The surface that the binder covered on phosphoribosyl-AMP cyclohydrolase, from a Flavobacteriales bacterium, was formed by two helical stretches and neighbouring loops, and mixed nonpolar side chains with asparagines and charged groups. The binder was a 70-residue miniprotein that lay against it mainly through its second helix. All structures and binding effects described here were computed from models, and none was measured.

Target sequence: MISNKEVIEFQNNWANGIIKISKKYQEKSDYINETVRFVNNLYAYDEKKVLFKPTLATNPQFRLDKEGAISYFIGNNIKYNEDSGFAIKGWKKIIWENIGIEITDSCAICMGNYYFDNEVDPKLKVEFTIVLQKINNCLKLILHDSHLPYKK

Starting binder sequence: NREERDREFRREFGRLYRNLMDLMEARRRFARKAKDKDSEDYKDTMAYYRKQERAYIEYLGKLVRDYLNQ

Co-folded model of the target and the binder:
């Protein structure tokens, strides 16, 4: 029901979506609409409970509704004062590095690293765990947990 | 101290007001460029804009009321 190819395609769509939001922001185009579409298409907030712990979120740490997720990605939301917008940091290249993909009848579970490059700052390495479920014939996130690597 | 509170109020009010005006301008531009105003994409985006604008307006109102009652 879920194939490995579909999981890889989802990860590419996610990466390209973030890059597109960054590009629209730099062009002073409608990056807000792009982000609403990104979240609606790739996260299951309209259909299910979604467990989201974004990398750079502390208060609130978890983004369990659509508004909190959008705010994390683009900021400028009075309710989430700490959000500066992860998706508007000029990302040009995002690479997924899966350590494992486990596919069941009902979901795909993926773990690994992803790397963010905006050609200005040092490359950002982030650790992920995601769970994808097929909803209306499309893969969507039902869990997205993301952390900076452990530092001694 | 009153001078510090006045300066903080002006700074915060100014920042929030600019954010609200930028948001309203972005909404108006999006609405002018939209080709299908009946689509769910359009409706969801406009709902997001309106919700954020209302939140800024409510918070600005609270900020003014709190300042005037000091």
């Amino acid at each position: 029901m879920i194939s490995n190819k579909e999981v890889i395609e989802f990860q590419n769509n996610w990466a390209n979506g973030i890059i597109k939001i960054s590009k629209k922001y730099q062009e002073k185009s409608d990056y807000i609409n792009e982000t609403v579409r990104f979240v609606n298409n790739l996260y299951a907030y309209d259909e299910k409970k979604v467990l989201f712990k974004p990398t750079l979120a502390t208060n609130p740490q978890f983004r369990l509704d659509k508004e909190g997720a959008i705010s994390y990605f683009i900021g400028n939301n009075i309710k989430y004062n700490e959000d500066s917008g992860f998706a508007i940091k000029g990302w040009k290249k995002i690479i997924w590095e899966n350590i494992g993909i486990e596919i069941t009848d009902s979901c795909a579970i993926c773990m690994g690293n992803y790397y963010f490059d905006n050609e200005v700052d040092p490359k950002l390495k982030v650790e992920f765990t995601i769970v994808l479920q097929k909803i209306n014939n499309c893969l969507k996130l039902i869990l997205h947990d993301s952390h900076l690597p452990y530092k001694k | 101290n009153r001078e510090e509170r006045d300066r903080e109020f002006r700074r915060e009010f100014g920042r929030l007001y600019r954010n609200l005006m930028d948001l309203m301008e972005a909404r108006r531009r999006f609405a002018r460029k939209a080709k299908d105003k009946d689509s769910e994409d359009y409706k969801d985006t406009m709902a997001y804009y309106r919700k954020q604008e209302r939140a800024y307006i409510e918070y600005l109102g609270k900020l003014v009321r709190d300042y005037l009652n000091q």

Each variant was built on the working design, the best one up to that point, and compared with it. Substitutions always refer to the binder.

The first variant carried Q52->N. In the starting design, Q52 of the second helix hydrogen-bonded to target E67 and N77. Following the substitution, the complex was predicted to be about equally stable. The shorter amide stayed against target N77 and bonded to the backbone of N76, while binder Y48 picked up contacts with target E67 and N77. One set of polar contacts seemed to have been traded for another, and Q52 was retained.

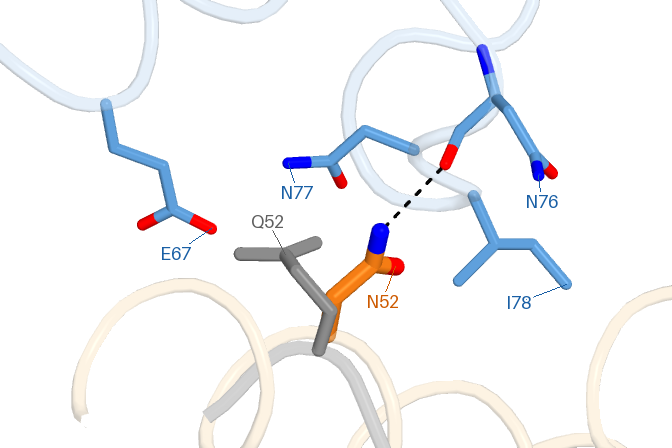
Q52->N near target E67, N76 and N77, with the old side chain in gray, the new one in orange and target residues in blue. The close-ups each come from a single predicted structure, whose polar contacts are dashed; the text goes by what most predictions agree on, which may be fewer bonds.

Q52->M replaced the same hydrogen-bonding amide with a flexible, nonpolar side chain. As far as predicted binding went, this was beneficial. M52 rested against target I32 and N77, although binder K51 lost its salt bridge to target E67. Reaching the nonpolar I32, which neither amide did, probably outweighed the lost polar bonds. This variant became the working design.

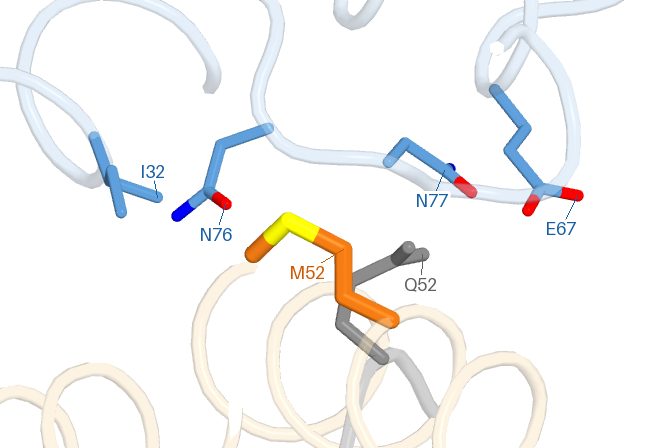
Q52->M with target I32, E67, N76 and N77.

L16->M + Y56->R altered a first-helix leucine that grazed target I78 and a second-helix tyrosine that lay on I78 and hydrogen-bonded to target N76. Modelled affinity remained at parity with the working design. R56 kept the I78 contact, plausibly through its long aliphatic stem, and binder N19 supplied a bond to target N76 in place of the tyrosine's. M16 stayed peripheral, and neither substitution was kept.

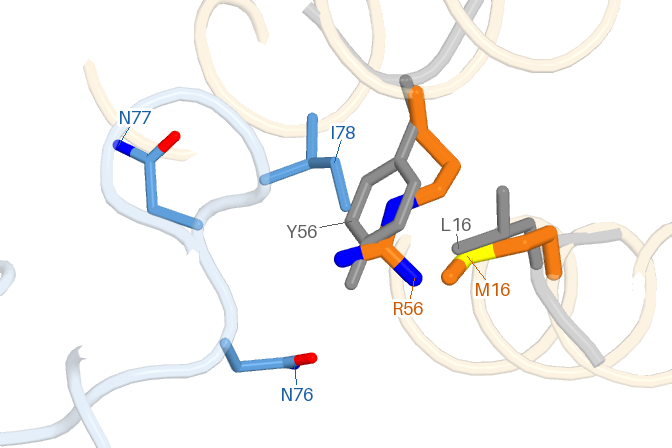
L16->M + Y56->R with target N76, N77 and I78.

D22->E + A55->N changed a first-helix residue with no steady target contact and a second-helix alanine that only brushed target N77, I78 and K79. Relative to the working design, the pair gave a better predicted binder. N55 hydrogen-bonded to target E67 and N77, and binder Y48 also bonded to N77. Since E22 still made no steady contact, N55 was the likelier contributor, though it was not tested alone. Both substitutions were carried forward.

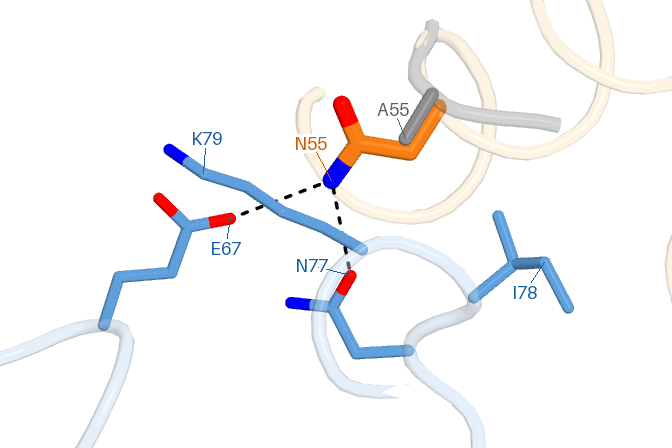
A55->N with target E67, N77, I78 and K79.

N19->H + N55->E involved a first-helix residue at the fringe of target N76 and the asparagine that bonded to target E67 and N77. In silico, affinity declined sharply. E55 lay against target K79 but lost both hydrogen bonds and brought its negative charge close to E67, while H19 remained marginal. Repulsion between the carboxylates was a plausible cause, and the variant was discarded.

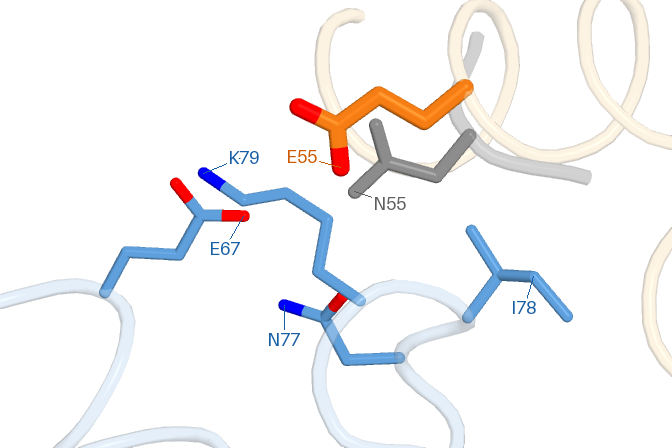
N55->E with target E67, N77, I78 and K79.

K51->R exchanged one basic residue for another at a second-helix position that leaned on target E67. The modelled complex was about as stable as before. R51 made the same contact, as might be expected from a similar length and charge, and K51 stayed in place.

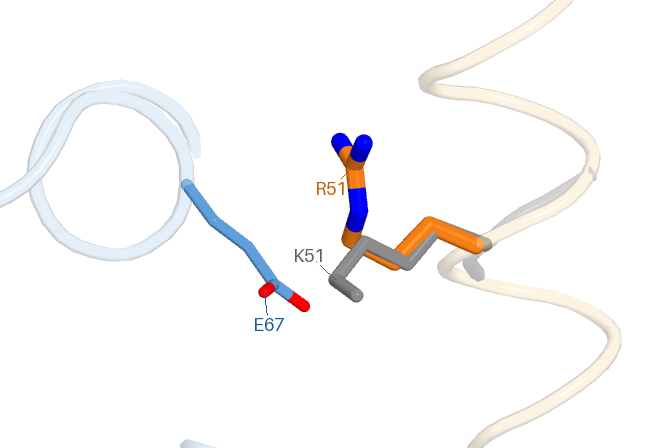
K51->R beside target E67.

F30->L shrank a first-helix side chain that packed against target D30 and N33. For predicted binding, the substitution was detrimental. L30 scarcely reached target D30 and no longer rested on N33, suggesting that the broad ring covered a surface that leucine could not. F30 was retained.

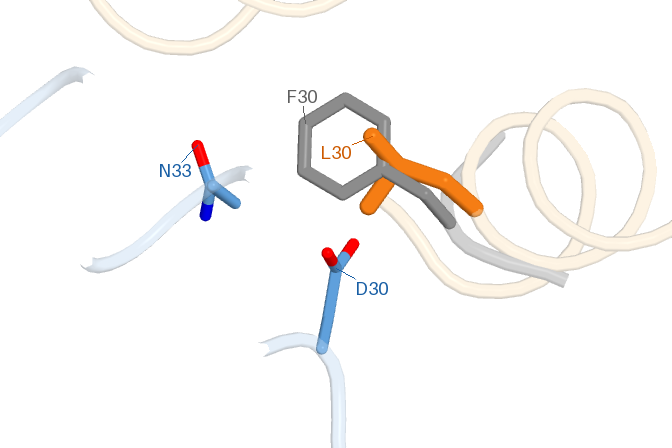
F30->L with target D30 and N33.

K51->Y + M52->N replaced the lysine against target E67 and the methionine against target I32 and N77. The variant showed a large loss in computed affinity and was dropped. Y51 gained packing and a hydrogen bond with target K79, but N52 did not reach I32, and binder Y48, Y49 and N55 each lost a hydrogen bond. Giving up methionine fitted the earlier results at position 52, although the tyrosine may have added to the loss.

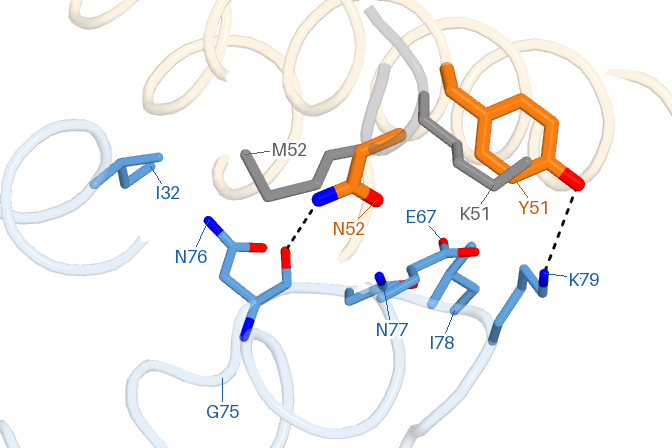
K51->Y + M52->N with target I32, E67, N76, N77 and K79.

Y48->Q + Y49->W changed two adjacent tyrosines of the second helix. Y48 lay across target V36, E67 and I70 and hydrogen-bonded to N77 and the S71 backbone, while Y49 touched target I32 and bonded to D30. The pair made a far poorer predicted binder and was set aside. No binding arrangement could be modelled with confidence, so new contacts could not be assigned. Glutamine may have suited the nonpolar V36 and I70 badly, or tryptophan may have been too bulky.

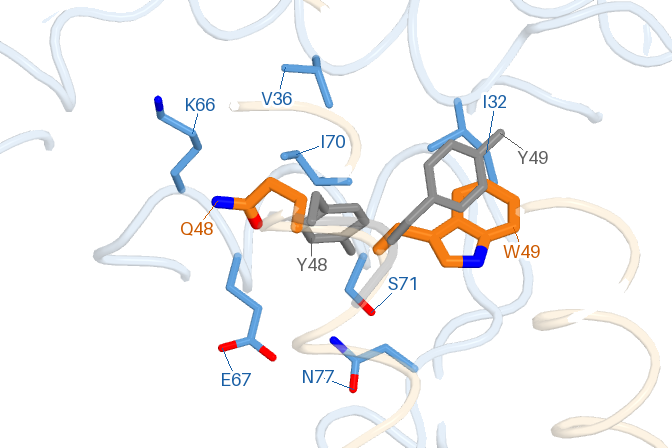
Y48->Q + Y49->W with target I32, V36, E67, I70, S71 and N77.

F30->L + Y59->H combined leucine in place of the ring on target D30 and N33 with a change to a second-helix tyrosine that lay on target I78. Computed affinity declined relative to the working design, which was retained. H59 preserved the I78 contact, whereas L30 only skimmed its two partners. F30->L had been unfavorable alone, so it could account for the result without any cost from histidine.

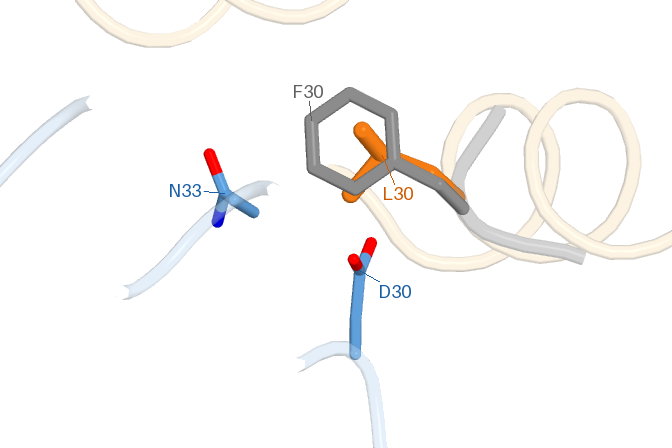
F30->L beside target D30 and N33.

F30->Q + Y56->H put more polar residues in place of that same phenylalanine and of the tyrosine on target N76 and I78. Following these substitutions, the complex was predicted to be much less stable, and neither was kept. Q30 held only target N33 and H56 only I78, and binder Y49 lost its bond to target D30. A new salt bridge from binder D44 to target K66 evidently did not compensate for thinner contact at both sites.

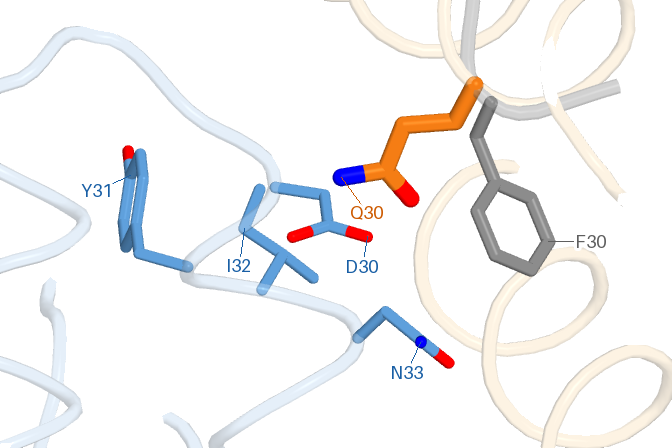
F30->Q with target D30, I32 and N33.

L23->Q + K51->R altered a first-helix leucine in slight contact with target I32 and N76, along with the lysine on target E67. The combination was detrimental to modelled binding and was not adopted. R51 formed a salt bridge with E67, and Q23 stayed at the margin. Because K51->R alone had been neutral, suspicion fell on L23->Q, but the contacts did not explain the loss.

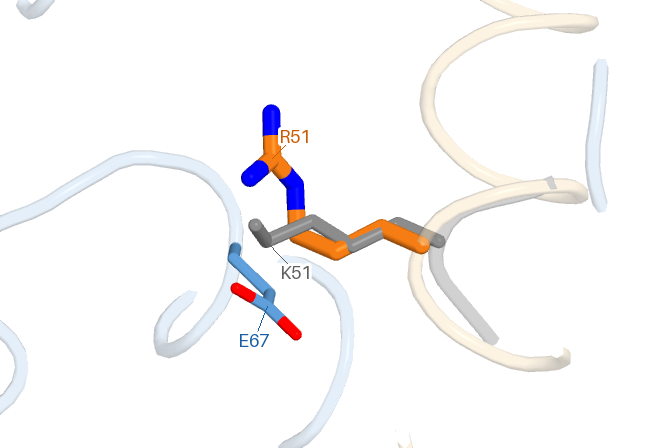
K51->R next to target E67.

D44->N + Y56->P changed a second-helix aspartate, which hydrogen-bonded to target N40 and sat near target D46, and the tyrosine on target N76 and I78. Predicted affinity fell far below that of the working design, which remained unchanged. N44 lost the bond to N40, and P56 touched only I78. Proline also lacks a backbone NH and tends to distort helices, so either substitution could have been responsible.

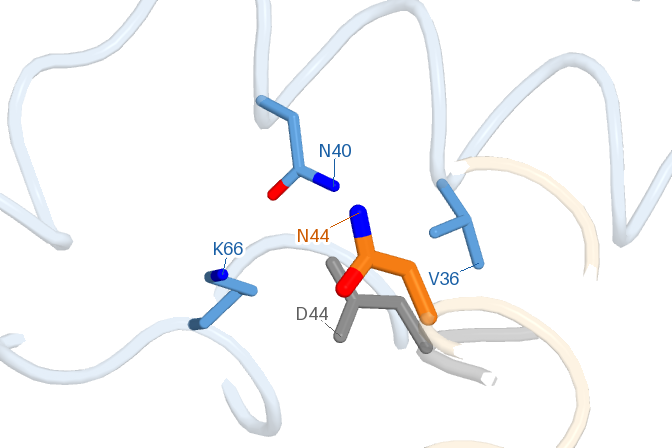
D44->N with target V36, N40 and K66.

L16->K + Y48->D introduced charges at the leucine bordering target I78 and the tyrosine spanning target V36, E67 and I70. The result was a much poorer binder in the predictions, and it was discarded. The models offered no reliable placement on the target. A short carboxylate at position 48 would have faced two nonpolar residues and the like-charged E67, a likely mismatch, although K16 could not be excluded as a cause.

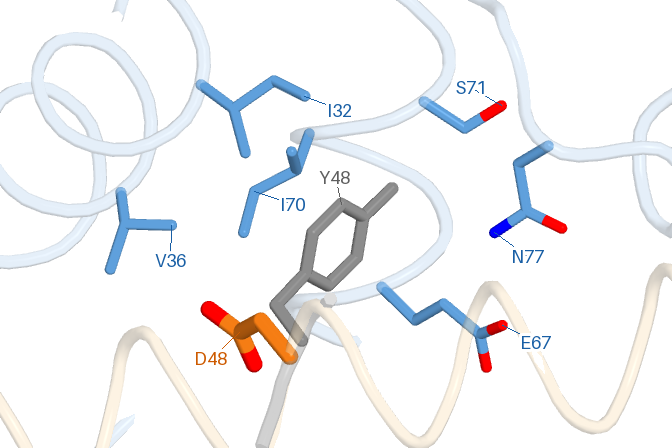
Y48->D laid onto the earlier design's pose, with target I32, V36, E67, I70, S71 and N77.

D41->Q + Y48->M replaced a second-helix aspartate, which hydrogen-bonded to target N33 and formed a salt bridge with R37, and the tyrosine across target V36, E67 and I70. In silico, affinity improved over the working design. Q41 gave up the salt bridge but still lay on R37 and added a bond to the N33 backbone. M48 kept all three packing partners without the tyrosine's hydrogen bonds, suggesting that nonpolar bulk mattered more there than the hydroxyl. The two effects were not separated, and both substitutions entered the working design.

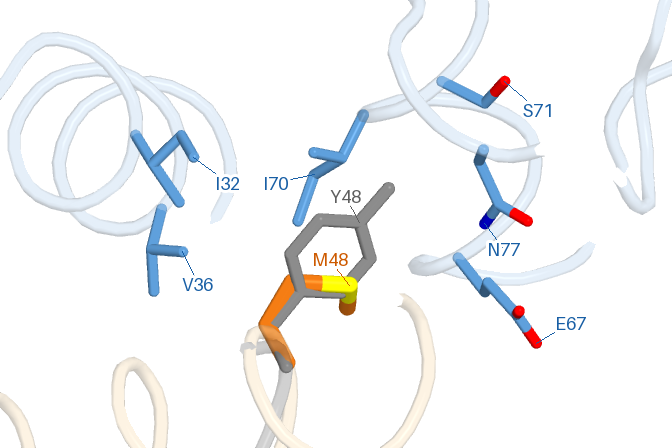
Y48->M with target I32, V36, E67, I70, S71 and N77.

D44->N was then made alone, removing the charge from the residue that bonded to target N40 near target D46. The computed complex was far less stable. N44 had no steady target contact, the binder shifted, and binder F30 and Q41 lost contacts with target N33. Despite the nearby like charge, the carboxylate appeared to help hold the binder in position, and D44 was retained.

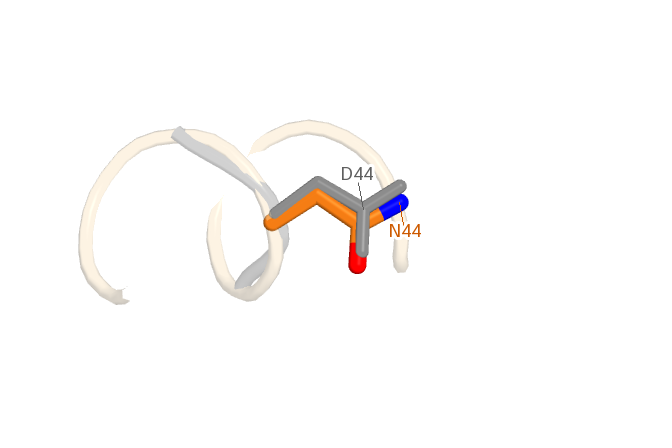
D44->N with the old binder laid onto the new pose, where no target residue is close enough to be drawn.

K51->I placed a branched, nonpolar residue where the lysine now made only slight contact with target E67. Its effect on predicted binding was roughly neutral. I51 packed against E67, while binder N55 lost its contact with target K79. A positive charge seemed unnecessary here, but the substitution was not carried forward.

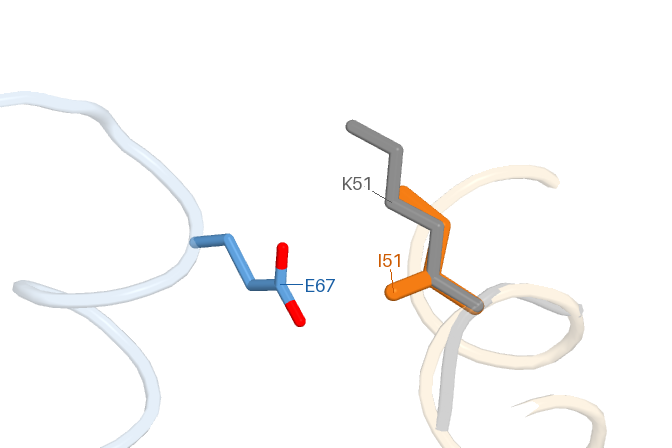
K51->I beside target E67.

Y49->I removed the ring that touched target I32 and hydrogen-bonded to target D30. Expected affinity stayed level with the working design, which kept Y49. I49 preserved the packing on I32 without the hydrogen bond, implying that this bond contributed little.

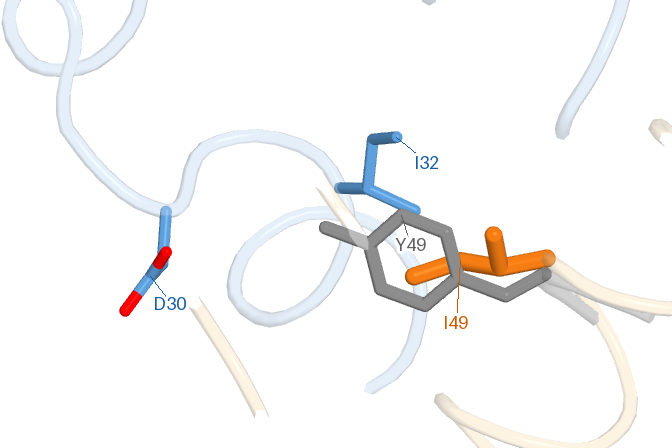
Y49->I with target D30 and I32.

A26->Q + D44->E enlarged a first-helix alanine with no steady target contact and lengthened the aspartate bonded to target N40. The pair gave an about equivalent predicted binder and was not adopted. E44 kept the N40 bond, touched target V36 and formed a salt bridge with target K66, while Q26 only grazed the target. The contrast with asparagine supported a role for negative charge at position 44.

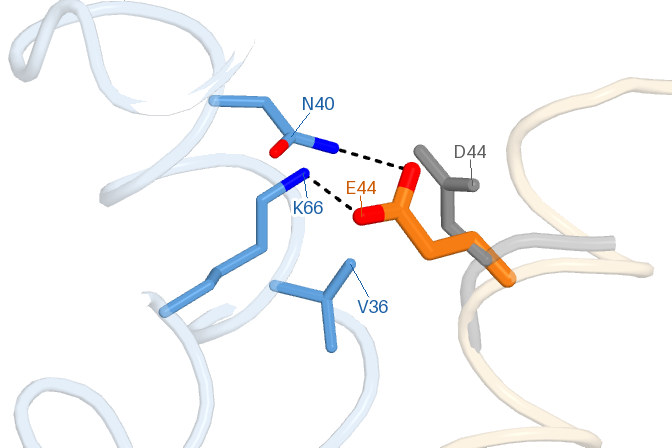
D44->E with target V36, N40 and K66.

The best design overall carried D22->E + D41->Q + Y48->M + Q52->M + A55->N. It was predicted to bind far better than the starting design, and its interface was modelled with confidence.

Final binder sequence: NREERDREFRREFGRLYRNLMELMEARRRFARKAKDKDSEQYKDTMAMYRKMERNYIEYLGKLVRDYLNQ

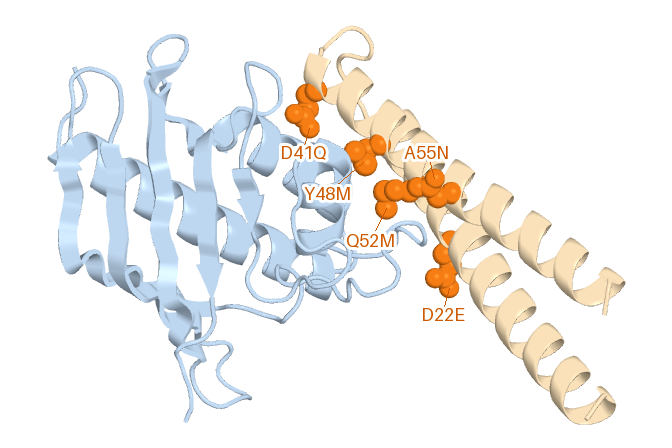
The whole final complex, with the target in pale blue, the binder in pale orange and side chains that differ from the start as orange spheres.

Taken together, the predictions favored a second helix with nonpolar side chains at its centre: methionine at 52 against target I32, and methionine or tyrosine at 48 over target V36 and I70. Around these they favored an acid at 44 bonded to target N40, a neutral amide at 55 for target E67 and N77, and phenylalanine at 30 over target D30 and N33. Glutamine at 41, bonded to target N33, was supported only together with M48. Binder T45 also bonded to target N33 but was never varied, and positions 56 and 59 covered target I78. Position 49 accepted isoleucine, and 51 accepted arginine or isoleucine.

The predictions argued most directly against leucine at 30 and asparagine at 44, and preferred methionine to either amide at 52. On the weaker evidence of paired substitutions, they also disfavored glutamine or aspartate at 48, an acid at 55 beside target E67, and histidine or proline at 56.